# Editing a minibinder against a Bacteroidota glycosyltransferase

The target was a glycosyltransferase from Bacteroidota.

Target sequence: MILYFTYNDQPSGVYWSQVTDVVDHMQALDGQRIRLVALVSGRGYFATRRAIHAHAPSAWVLPMVPKMRFWRWNLVLLAWACCWSRPSGIIARGVFATWMAQRMRGLGLCRRVCFDGRGAYAAEWEEYRLIDDDALIAQCRPLEHGAIHHSDMRLAVSHALVDHWRERYGWKGEEYVVIPCALGTDHARTITQGLRTSSGAAVSDPAVRSEVVLVYSGSTAGWQSFELLKRLLVPLLEAQPRLRVLFLSKPDANNQALKTLFPGRVEVRWAKPADVAAILAGCDHGLMIREDTLTNRVASPTKFAEYLAAGLPVLISAHIGDFSTTVRANDLGLVWNEGTALPPLEPTGDARRARLRAYAADHLTKSAFDTAYRRILQALS

Starting minibinder: GPRFVLRLLKALEPDDVPNLKILIFFIKFFKDFFKRRGILSDDVEKEYEEFLRRVERKYRREKRKQ

Here is the predicted structure of the unmutated complex.
Amino acid sequence: MILYFTYNDQPSGVYWSQVTDVVDHMQALDGQRIRLVALVSGRGYFATRRAIHAHAPSAWVLPMVPKMRFWRWNLVLLAWACCWSRPSGIIARGVFATWMAQRMRGLGLCRRVCFDGRGAYAAEWEEYRLIDDDALIAQCRPLEHGAIHHSDMRLAVSHALVDHWRERYGWKGEEYVVIPCALGTDHARTITQGLRTSSGAAVSDPAVRSEVVLVYSGSTAGWQSFELLKRLLVPLLEAQPRLRVLFLSKPDANNQALKTLFPGRVEVRWAKPADVAAILAGCDHGLMIREDTLTNRVASPTKFAEYLAAGLPVLISAHIGDFSTTVRANDLGLVWNEGTALPPLEPTGDARRARLRAYAADHLTKSAFDTAYRRILQALS
Amino acid sequence: GPRFVLRLLKALEPDDVPNLKILIFFIKFFKDFFKRRGILSDDVEKEYEEFLRRVERKYRREKRKQ
């Protein structure tokens, strides 16, 4: 048995596509039993447990020790889980979980530990001040060093993240795999069934379509600078009267201000997760514009695969993990640097949409990474 | 087993008041948990109780220094 261990993660669309779907995929791949162990906030615990159990019925969902300054005490909860399940290995999501898992190995409660590296943790905490506790922020870099150097295996979301481990932490090993944030299982199924059969995709006649719709789908998290996005969008909206922008998110001060500047040309729309793919399919270009920080240079945004699966070319900043290079090398959209002129944006025709969906199906589904998943399972068995 | 968890709790023994309070909670929690499941022998239960009393004395001593 292998444990997949998460600590202080929010149950969300990212958790479903990148944790519960991954556990299910790995378990189906080799028949290896994998148990999700999720330490969650005691606040709203029963609702959170119910949501996780809807996606992973066999998961062990435990209330974590309150307050991040006491995070090490969660080691005791993991030890209890290991005593009961007797795992051969632990896949630990992030630097705190990996520290706890490495202590389980040191106590003989498992044999192997895989660090699931989702980003540059110390850089993210320092750049975006994710917690108001300087002492805890300062602990992040030593913990990240230990997760990289002392794990038996590593999962990285990008090759750029592995380069960061080599450059900043002096890590020289080869015991890793790179698996970007691939599509959730339901999105992958939808691609194989063909979105073009669902909503009249064959009616996308460029001669009939007069508008070009850019969509921004995602949160306004701190590593996504709205001012940078405005410096792209305002000139484009001024230069191209047929251009429209859709913010697929909740209203906020930033997107409302832009809507006021361009009345009738900027829309803000909230949608349920189940409706997002259909809404994206009605757009022409997906926006992935982020400030140039170390956090973003190693990132694997989940929306990249989602845009391509919806048949959208991606208008992307030059430095977003591995994806900016991927866009350029495979003609998946446009790479933008501030101060660079873009060609006029055109409606996206059916042939291009089909090619982009095929690319996502071939390269950005979980099954596209089965060799890498098998390496993880073999290293932990 | 119950003795292993006790050894882990002993290895995590802190010196400061806030962390001693957390340790006391976990000693009590796991003693009760294992006893309800019928897997806590009388010998190991005595070990839990002995450790709890020592940590409670340490907690009171450290609290008086504040």
């Amino acid at each position: 048995m292998i444990l997949y261990f998460t600590y202080n993660d929010q149950p969300s669309g990212v958790y479903w596509s990148q944790v519960t779907d991954v556990v299910d995929h790995m378990q189906a791949l080799d028949g290896q039993r994998i148990r999700l162990v999720a330490l969650v906030s005691g606040r709203g615990y029963f609702a959170t447990r119910r949501a996780i159990h809807a996606h992973a019925p066999s998961a062990w969902v435990l209330p974590m020790v309150p307050k991040m300054r006491f995070w090490r005490w969660n080691l005791v909860l993991l030890a209890w889980a290991c005593c009961w399940s007797r795992p051969s290995g632990i896949i630990a999501r992030g630097v705190f979980a990996t520290w706890m898992a490495q202590r389980m190995r040191g106590l003989g409660l498992c044999r192997r530990v895989c660090f699931d590296g989702r980003g540059a943790y110390a850089a993210e905490w320092e750049e975006y001040r994710l917690i108001d506790d300087d002492a805890l922020i300062a602990q992040c870099r030593p913990l990240e060093h230990g997760a990289i150097h002392h794990s038996d295996m590593r999962l990285a979301v990008s090759h750029a993240l592995v380069d960061h481990w080599r450059e900043r932490y002096g890590w020289k090993g080869e015991e890793y795999v790179v698996i970007p944030c691939a599509l959730g299982t339901d999105h992958a199924r939808t691609i194989t069934q063909g979105l073009r059969t669902s909503s009249g995709a064959a009616v996308s006649d460029p001669a009939v379509r007069s508008e070009v719709v850019l969509v921004y789908s995602g949160s306004t998290a701190g590593w996504q600078s709205f001012e940078l996005l405005k410096r792209l969008l305002v000139p484009l909206l001024e230069a191209q009267p047929r251009l429209r922008v859709l913010f697929l998110s909740k209203p906020d001060a930033n997107n409302q201000a832009l809507k006021t500047l361009f009345p009738g040309r900027v829309e803000v729309r909230w949608a349920k997760p189940a409706d997002v793919a259909a809404i994206l399919a009605g757009c022409d270009h997906g926006l992935m514009i982020r400030e140039d920080t170390l956090t973003n240079r190693v990132a694997s945004p989940t929306k990249f695969a989602e845009y391509l699966a919806a048949g959208l070319p991606v208008l992307i900043s030059a430095h977003i993990g591995d994806f900016s290079t991927t866009v350029r090398a495979n003609d998946l959209g446009l790479v933008w640097n501030e101060g660079t002129a873009l060609p006029p944006l055109e409606p996206t025709g059916d042939a291009r949409r089909a090619r982009l969906r095929a690319y996502a199906a071939d390269h950005l589904t979980k099954s596209a990474f089965d060799t890498a998943y098998r390496r993880i399972l073999q290293a932990l068995s | 087993g119950p003795r292993f968890v006790l050894r882990l709790l002993k290895a995590l023994e802190p010196d400061d008041v806030p962390n001693l309070k957390i340790l006391i909670f976990f000693i009590k929690f796991f003693k009760d948990f294992f006893k309800r499941r019928g897997i806590l022998s009388d010998d190991v239960e005595k070990e839990y109780e002995e450790f709890l009393r020592r940590v409670e004395r340490k907690y009171r001593r450290e609290k008086r220094k504040q």

All structures and binding effects described here were computed, not measured.

## The second helix and target W73

The first design carried N19S/F29K/E62A. Binder N19, in helix 2, had rested against target F70 and hydrogen-bonded to W73, while binder F29 and E62 had no lasting contact. Predicted binding improved greatly, and this design became the reference. S19 kept the hydrogen bond but left F70. The binder shifted, losing some helix 1 packing on target V76 and C83, while its R7 gained hydrogen bonds to the backbone of target G106 and L107. The smaller serine may have allowed this repositioning, but no edit was tested alone.

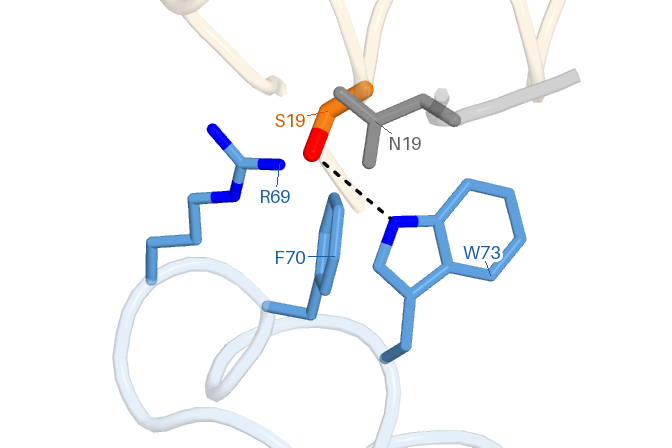
N19S beside target R69, F70 and W73, with the old side chain gray, the new one orange and target residues blue. Dashes in these pictures mark polar contacts in a single prediction; the text goes by what most predictions agree on, which may be fewer bonds.

## The first helix and the connecting loop

Next came A11F/E13D/L23A. In the binder, A11 had lain against target R103 and L107, E13 had formed a salt bridge with R103, and L23 had packed against W73. There was reason to expect much weaker binding than for the reference. No reliable bound arrangement emerged. Phenylalanine may have been too bulky for the space alanine filled, though the other edits could also have contributed.

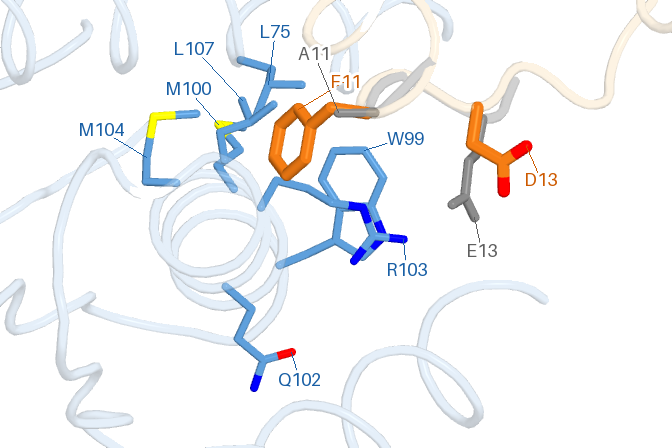
A11F/E13D laid onto the earlier pose, near target L75, W99, R103 and L107.

R7D/L12Y/P18N replaced binder R7, which had bonded to the backbone of target G106 and L107, L12, which had packed against W73 and L75, and P18, which had touched F70. Predicted binding fell sharply, leaving no dependable pose. Aspartate cannot donate hydrogen bonds to backbone carbonyls as arginine does, which was one plausible cause.

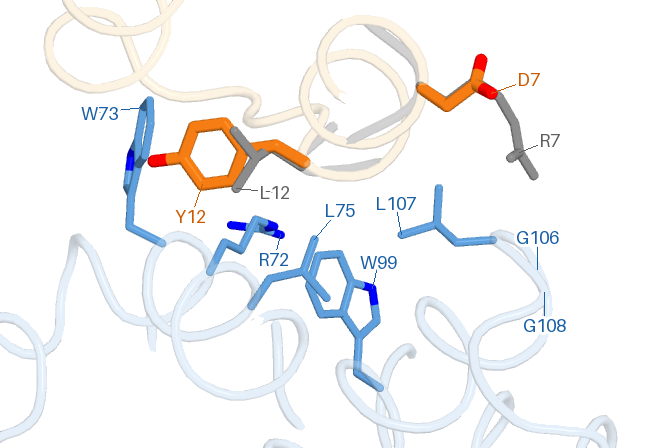
L12Y/R7D laid onto the earlier pose, near target W73, L75, G106 and L107.

R7Y/E13S/I22Y again changed the binder's R7 and the E13 that paired with target R103, along with I22, which had leaned on target W73. The prediction was a large regression, with no clear placement of the binder. Tyrosine might have lacked arginine's flexible reach at position 7, or crowded W73 from position 22.

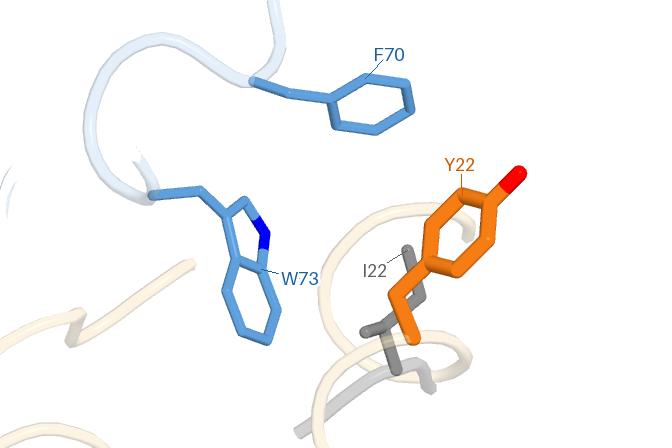
I22Y beside target F70 and W73.

E13A/D16V/F26Y altered the same salt-bridging glutamate, binder D16, which had grazed target R69 and F70, and binder F26, which had packed against W73. Much weaker binding was expected, and the model found no convincing complex. Removing two acidic groups near target arginines, or adding a hydroxyl to a nonpolar contact, could have been responsible.

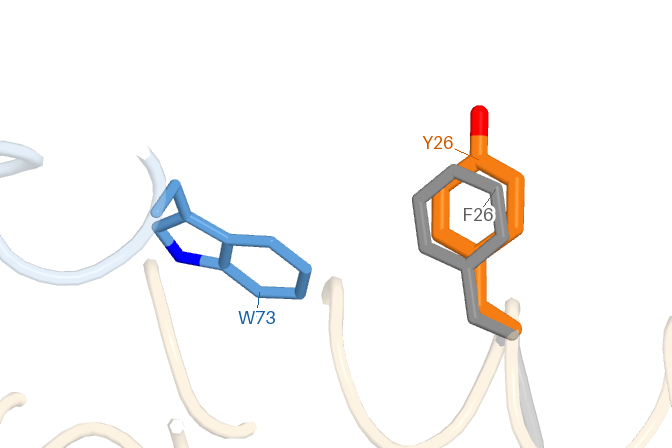
F26Y laid onto the earlier pose, beside target W73.

## Around target R72, W73 and R103

P14V changed a single residue in the binder's loop, a proline that had only brushed target R72. Predicted binding rose greatly, and this design became the reference, retaining N19S/F29K/E62A. V14 packed against both R72 and W73. Binder L8 gained contact with target A79 and binder E13 with W99, although binder D15 lost a salt bridge to R72 and A11 lost its backbone hydrogen bond to R103 and its contact with L107. Valine's branched, nonpolar side chain probably fitted the arginine's hydrocarbon stem and the tryptophan ring, and removing proline may have let the loop settle.

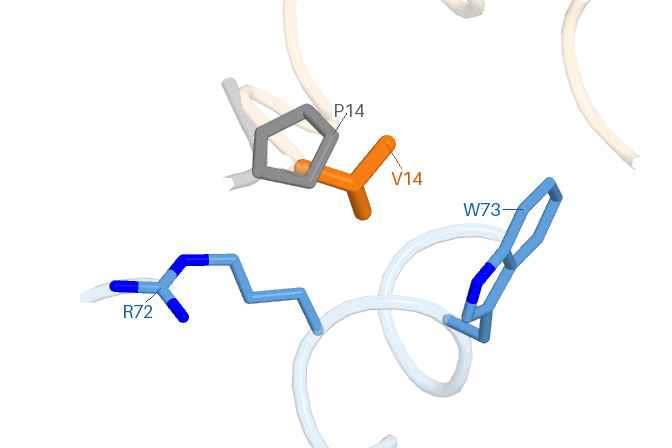
P14V beside target R72 and W73.

L23F enlarged a binder leucine that by then made only glancing contact with target W73. The model showed a large regression from the reference. F23 did pack against W73, but binder F26 lost its own contact there, and binder L8 and E13 left target A79 and W99. The larger ring seemed to gain one contact by disturbing several others.

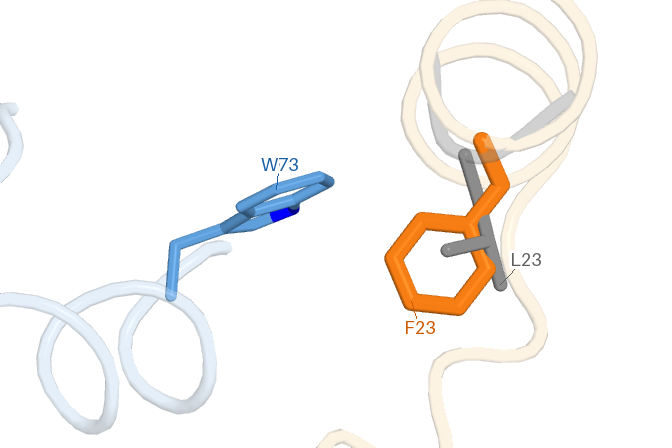
L23F beside target W73.

E13S shortened the binder glutamate that had rested on target W99 and paired with R103. Binding was expected to be about the same, and the reference kept E13. S13 hydrogen-bonded to R103, while binder A11 traded its packing on R103 for a backbone hydrogen bond to it and contact with L107. These gains probably compensated, suggesting that the salt bridge was dispensable in this setting.

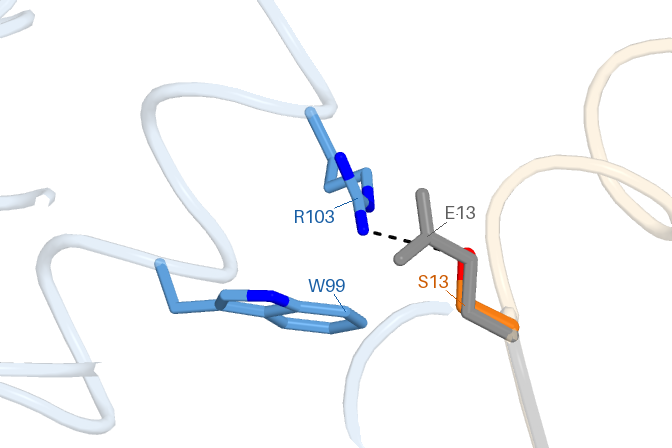
E13S beside target W99 and R103.

## The nonpolar patch around target L75

L8M/A11D/L12I edited one face of binder helix 1, where L8 had touched target L75 and A79, A11 had touched R103, and L12 had touched W73 and L75. Predicted binding dropped steeply, and no trustworthy pose remained. Despite the nearby arginine, aspartate may have been costly to bury, and the leucine replacements may have fitted less well.

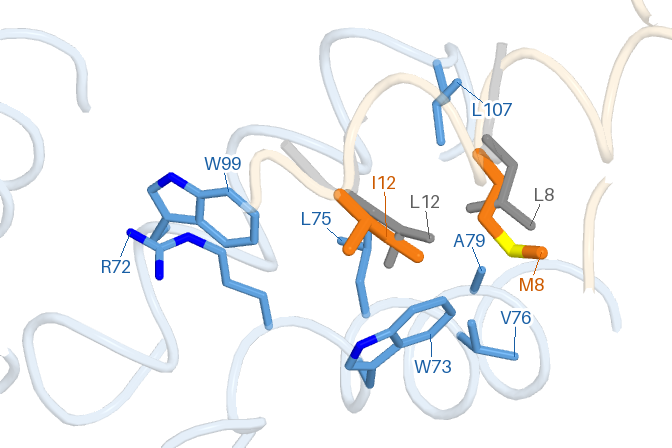
L12I/L8M near target W73, L75, V76 and A79.

L12I/V14A/D16E changed binder L12 again, together with V14, which had packed against target R72 and W73, and D16, which had skimmed R69 and F70. The computed result was far worse than the reference. I12 kept leucine's partners and E16 formed a salt bridge with R72, but A14 no longer reached W73, and binder E13 lost both W99 and R103. The new charge pair apparently could not offset a loosened loop.

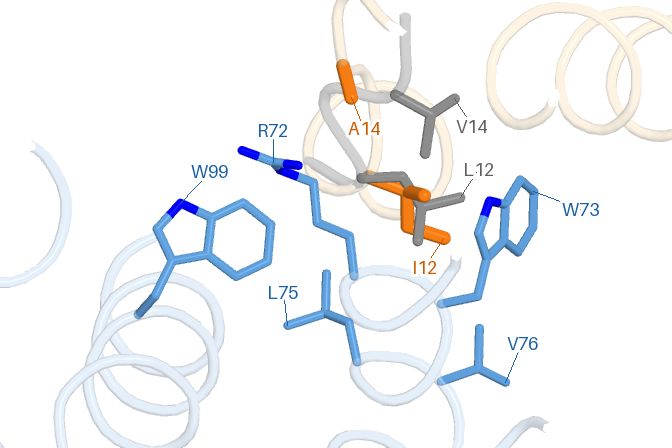
L12I/V14A near target R72, W73 and L75.

In F4L/A11V/F26S, the replaced binder residues had touched target L109, R103 and W73, respectively. There was reason to expect much weaker binding. V11 reached L75 and L107 as well as R103, but L4 and S26 made only faint contacts. Binder V14 also left W73, and S19 lost its hydrogen bond to it. Shrinking two aromatic residues probably cost more than valine added.

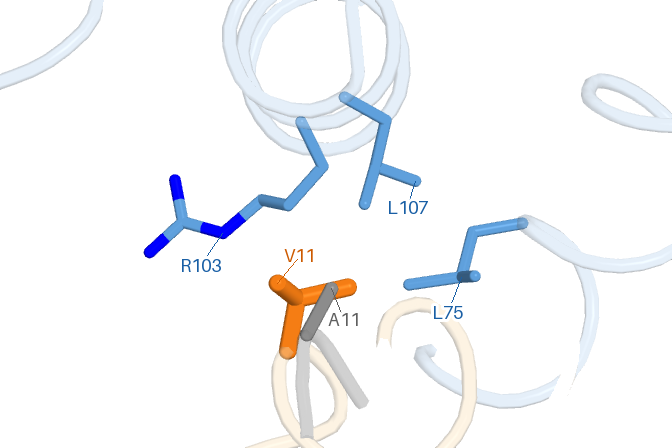
A11V beside target L75, R103 and L107.

L8Q/L23M/F26Y changed binder L8, which had sat against target L75 and A79, and binder L23 and F26, which had touched W73 lightly and firmly, respectively. Predicted binding went far down, with no reliable docking arrangement. Placing a polar amide and a hydroxyl against largely nonpolar surfaces was a possible cause.

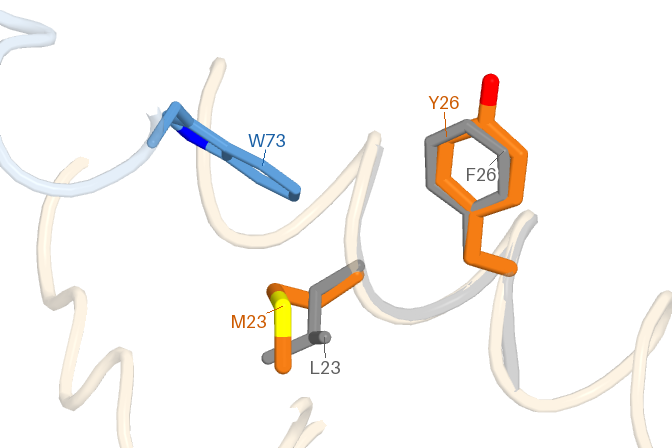
F26Y/L23M laid onto the earlier pose, beside target W73.

## The first helix from end to end

F4L/L12M/E13K replaced the binder's contacts with target L109 (F4), W73 and L75 (L12), and W99 and R103 (E13). This was predicted to be a large step back. M12 preserved leucine's contacts, but L4 only grazed L107 and L109, and K13 had just a fleeting contact with R72. Since serine had been tolerated at position 13, repulsion between lysine and the target's arginines seemed likelier than salt bridge loss alone, alongside thinner packing at position 4.

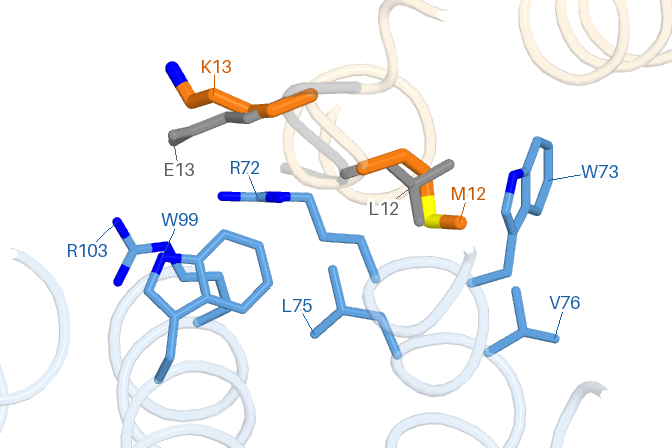
L12M/E13K near target R72, W73, L75, W99 and R103.

F4W/R7M/V14W changed binder F4, which had touched target L109, R7, which had bonded to the G106 backbone and lain against L107, and V14, which had packed against R72 and W73. Far weaker binding was expected, and no credible pose was found. Methionine could not supply arginine's hydrogen bond, and either tryptophan may have been too large.

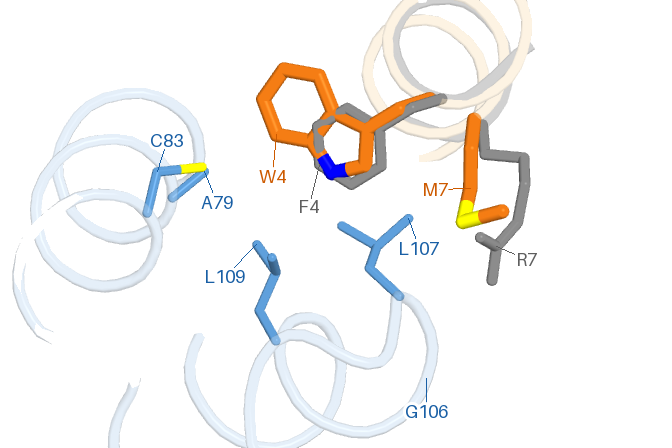
F4W/R7M laid onto the earlier pose, near target C83, G106, L107 and L109.

R7N/L8Q/L12F again replaced binder R7 at target G106 and L107, plus the two binder leucines flanking target L75. Predicted binding declined heavily, and the binder had no well-defined position. Asparagine may have been too short, glutamine too polar or phenylalanine too bulky, but their effects could not be separated.

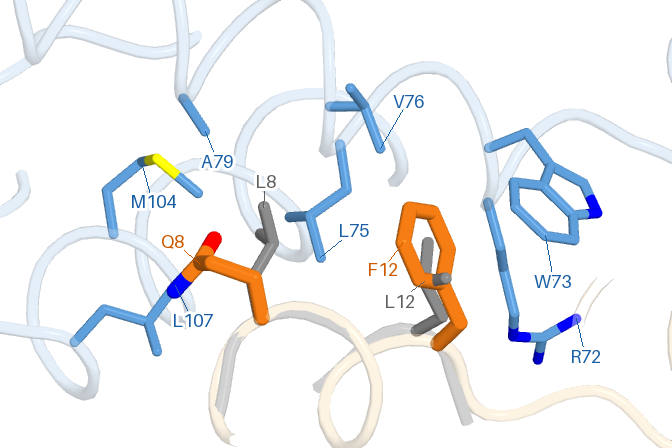
L12F/L8Q laid onto the earlier pose, near target W73, L75, V76 and A79.

## What this target wants

The best design carried P14V/N19S/F29K/E62A. It had a confidently modelled interface and far better predicted binding than the start.

Final sequence: GPRFVLRLLKALEVDDVPSLKILIFFIKKFKDFFKRRGILSDDVEKEYEEFLRRVERKYRRAKRKQ

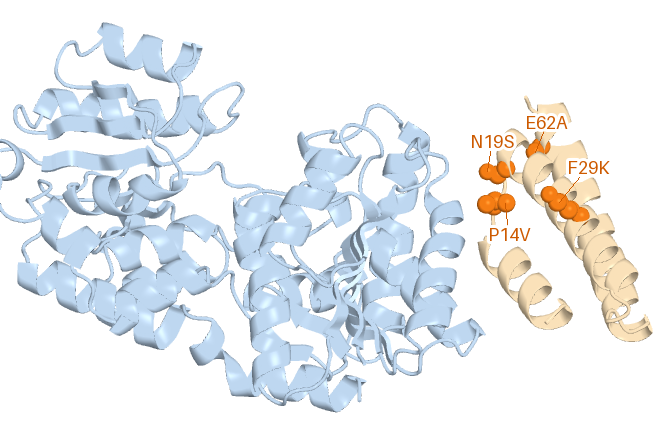
The final complex, with the target pale blue, the binder pale orange and the side chains that differ from the start as orange spheres.

The predictions favored surrounding target W73 with nonpolar side chains from binder L12, V14, I22 and F26, plus a hydrogen bond from S19, with P18 against neighboring target F70. Valine at position 14 was the one gain traced to a single edit.

Along binder helix 1, they favored F4 against target L109, the long hydrogen-bond donor R7 at G106 and L107, nonpolar L8 against L75 and A79, and small A11 beside R103. Binder position 13 accepted either glutamate or serine as a partner for target R103.

The clearest thing to avoid was phenylalanine at binder position 23. The predictions also disfavored designs that replaced R7, put lysine at 13, made 8 or 26 more polar, or placed aromatic rings at 11, 12 or 14, although those edits were only tested in combinations. New contacts repeatedly failed to help when existing ones were lost.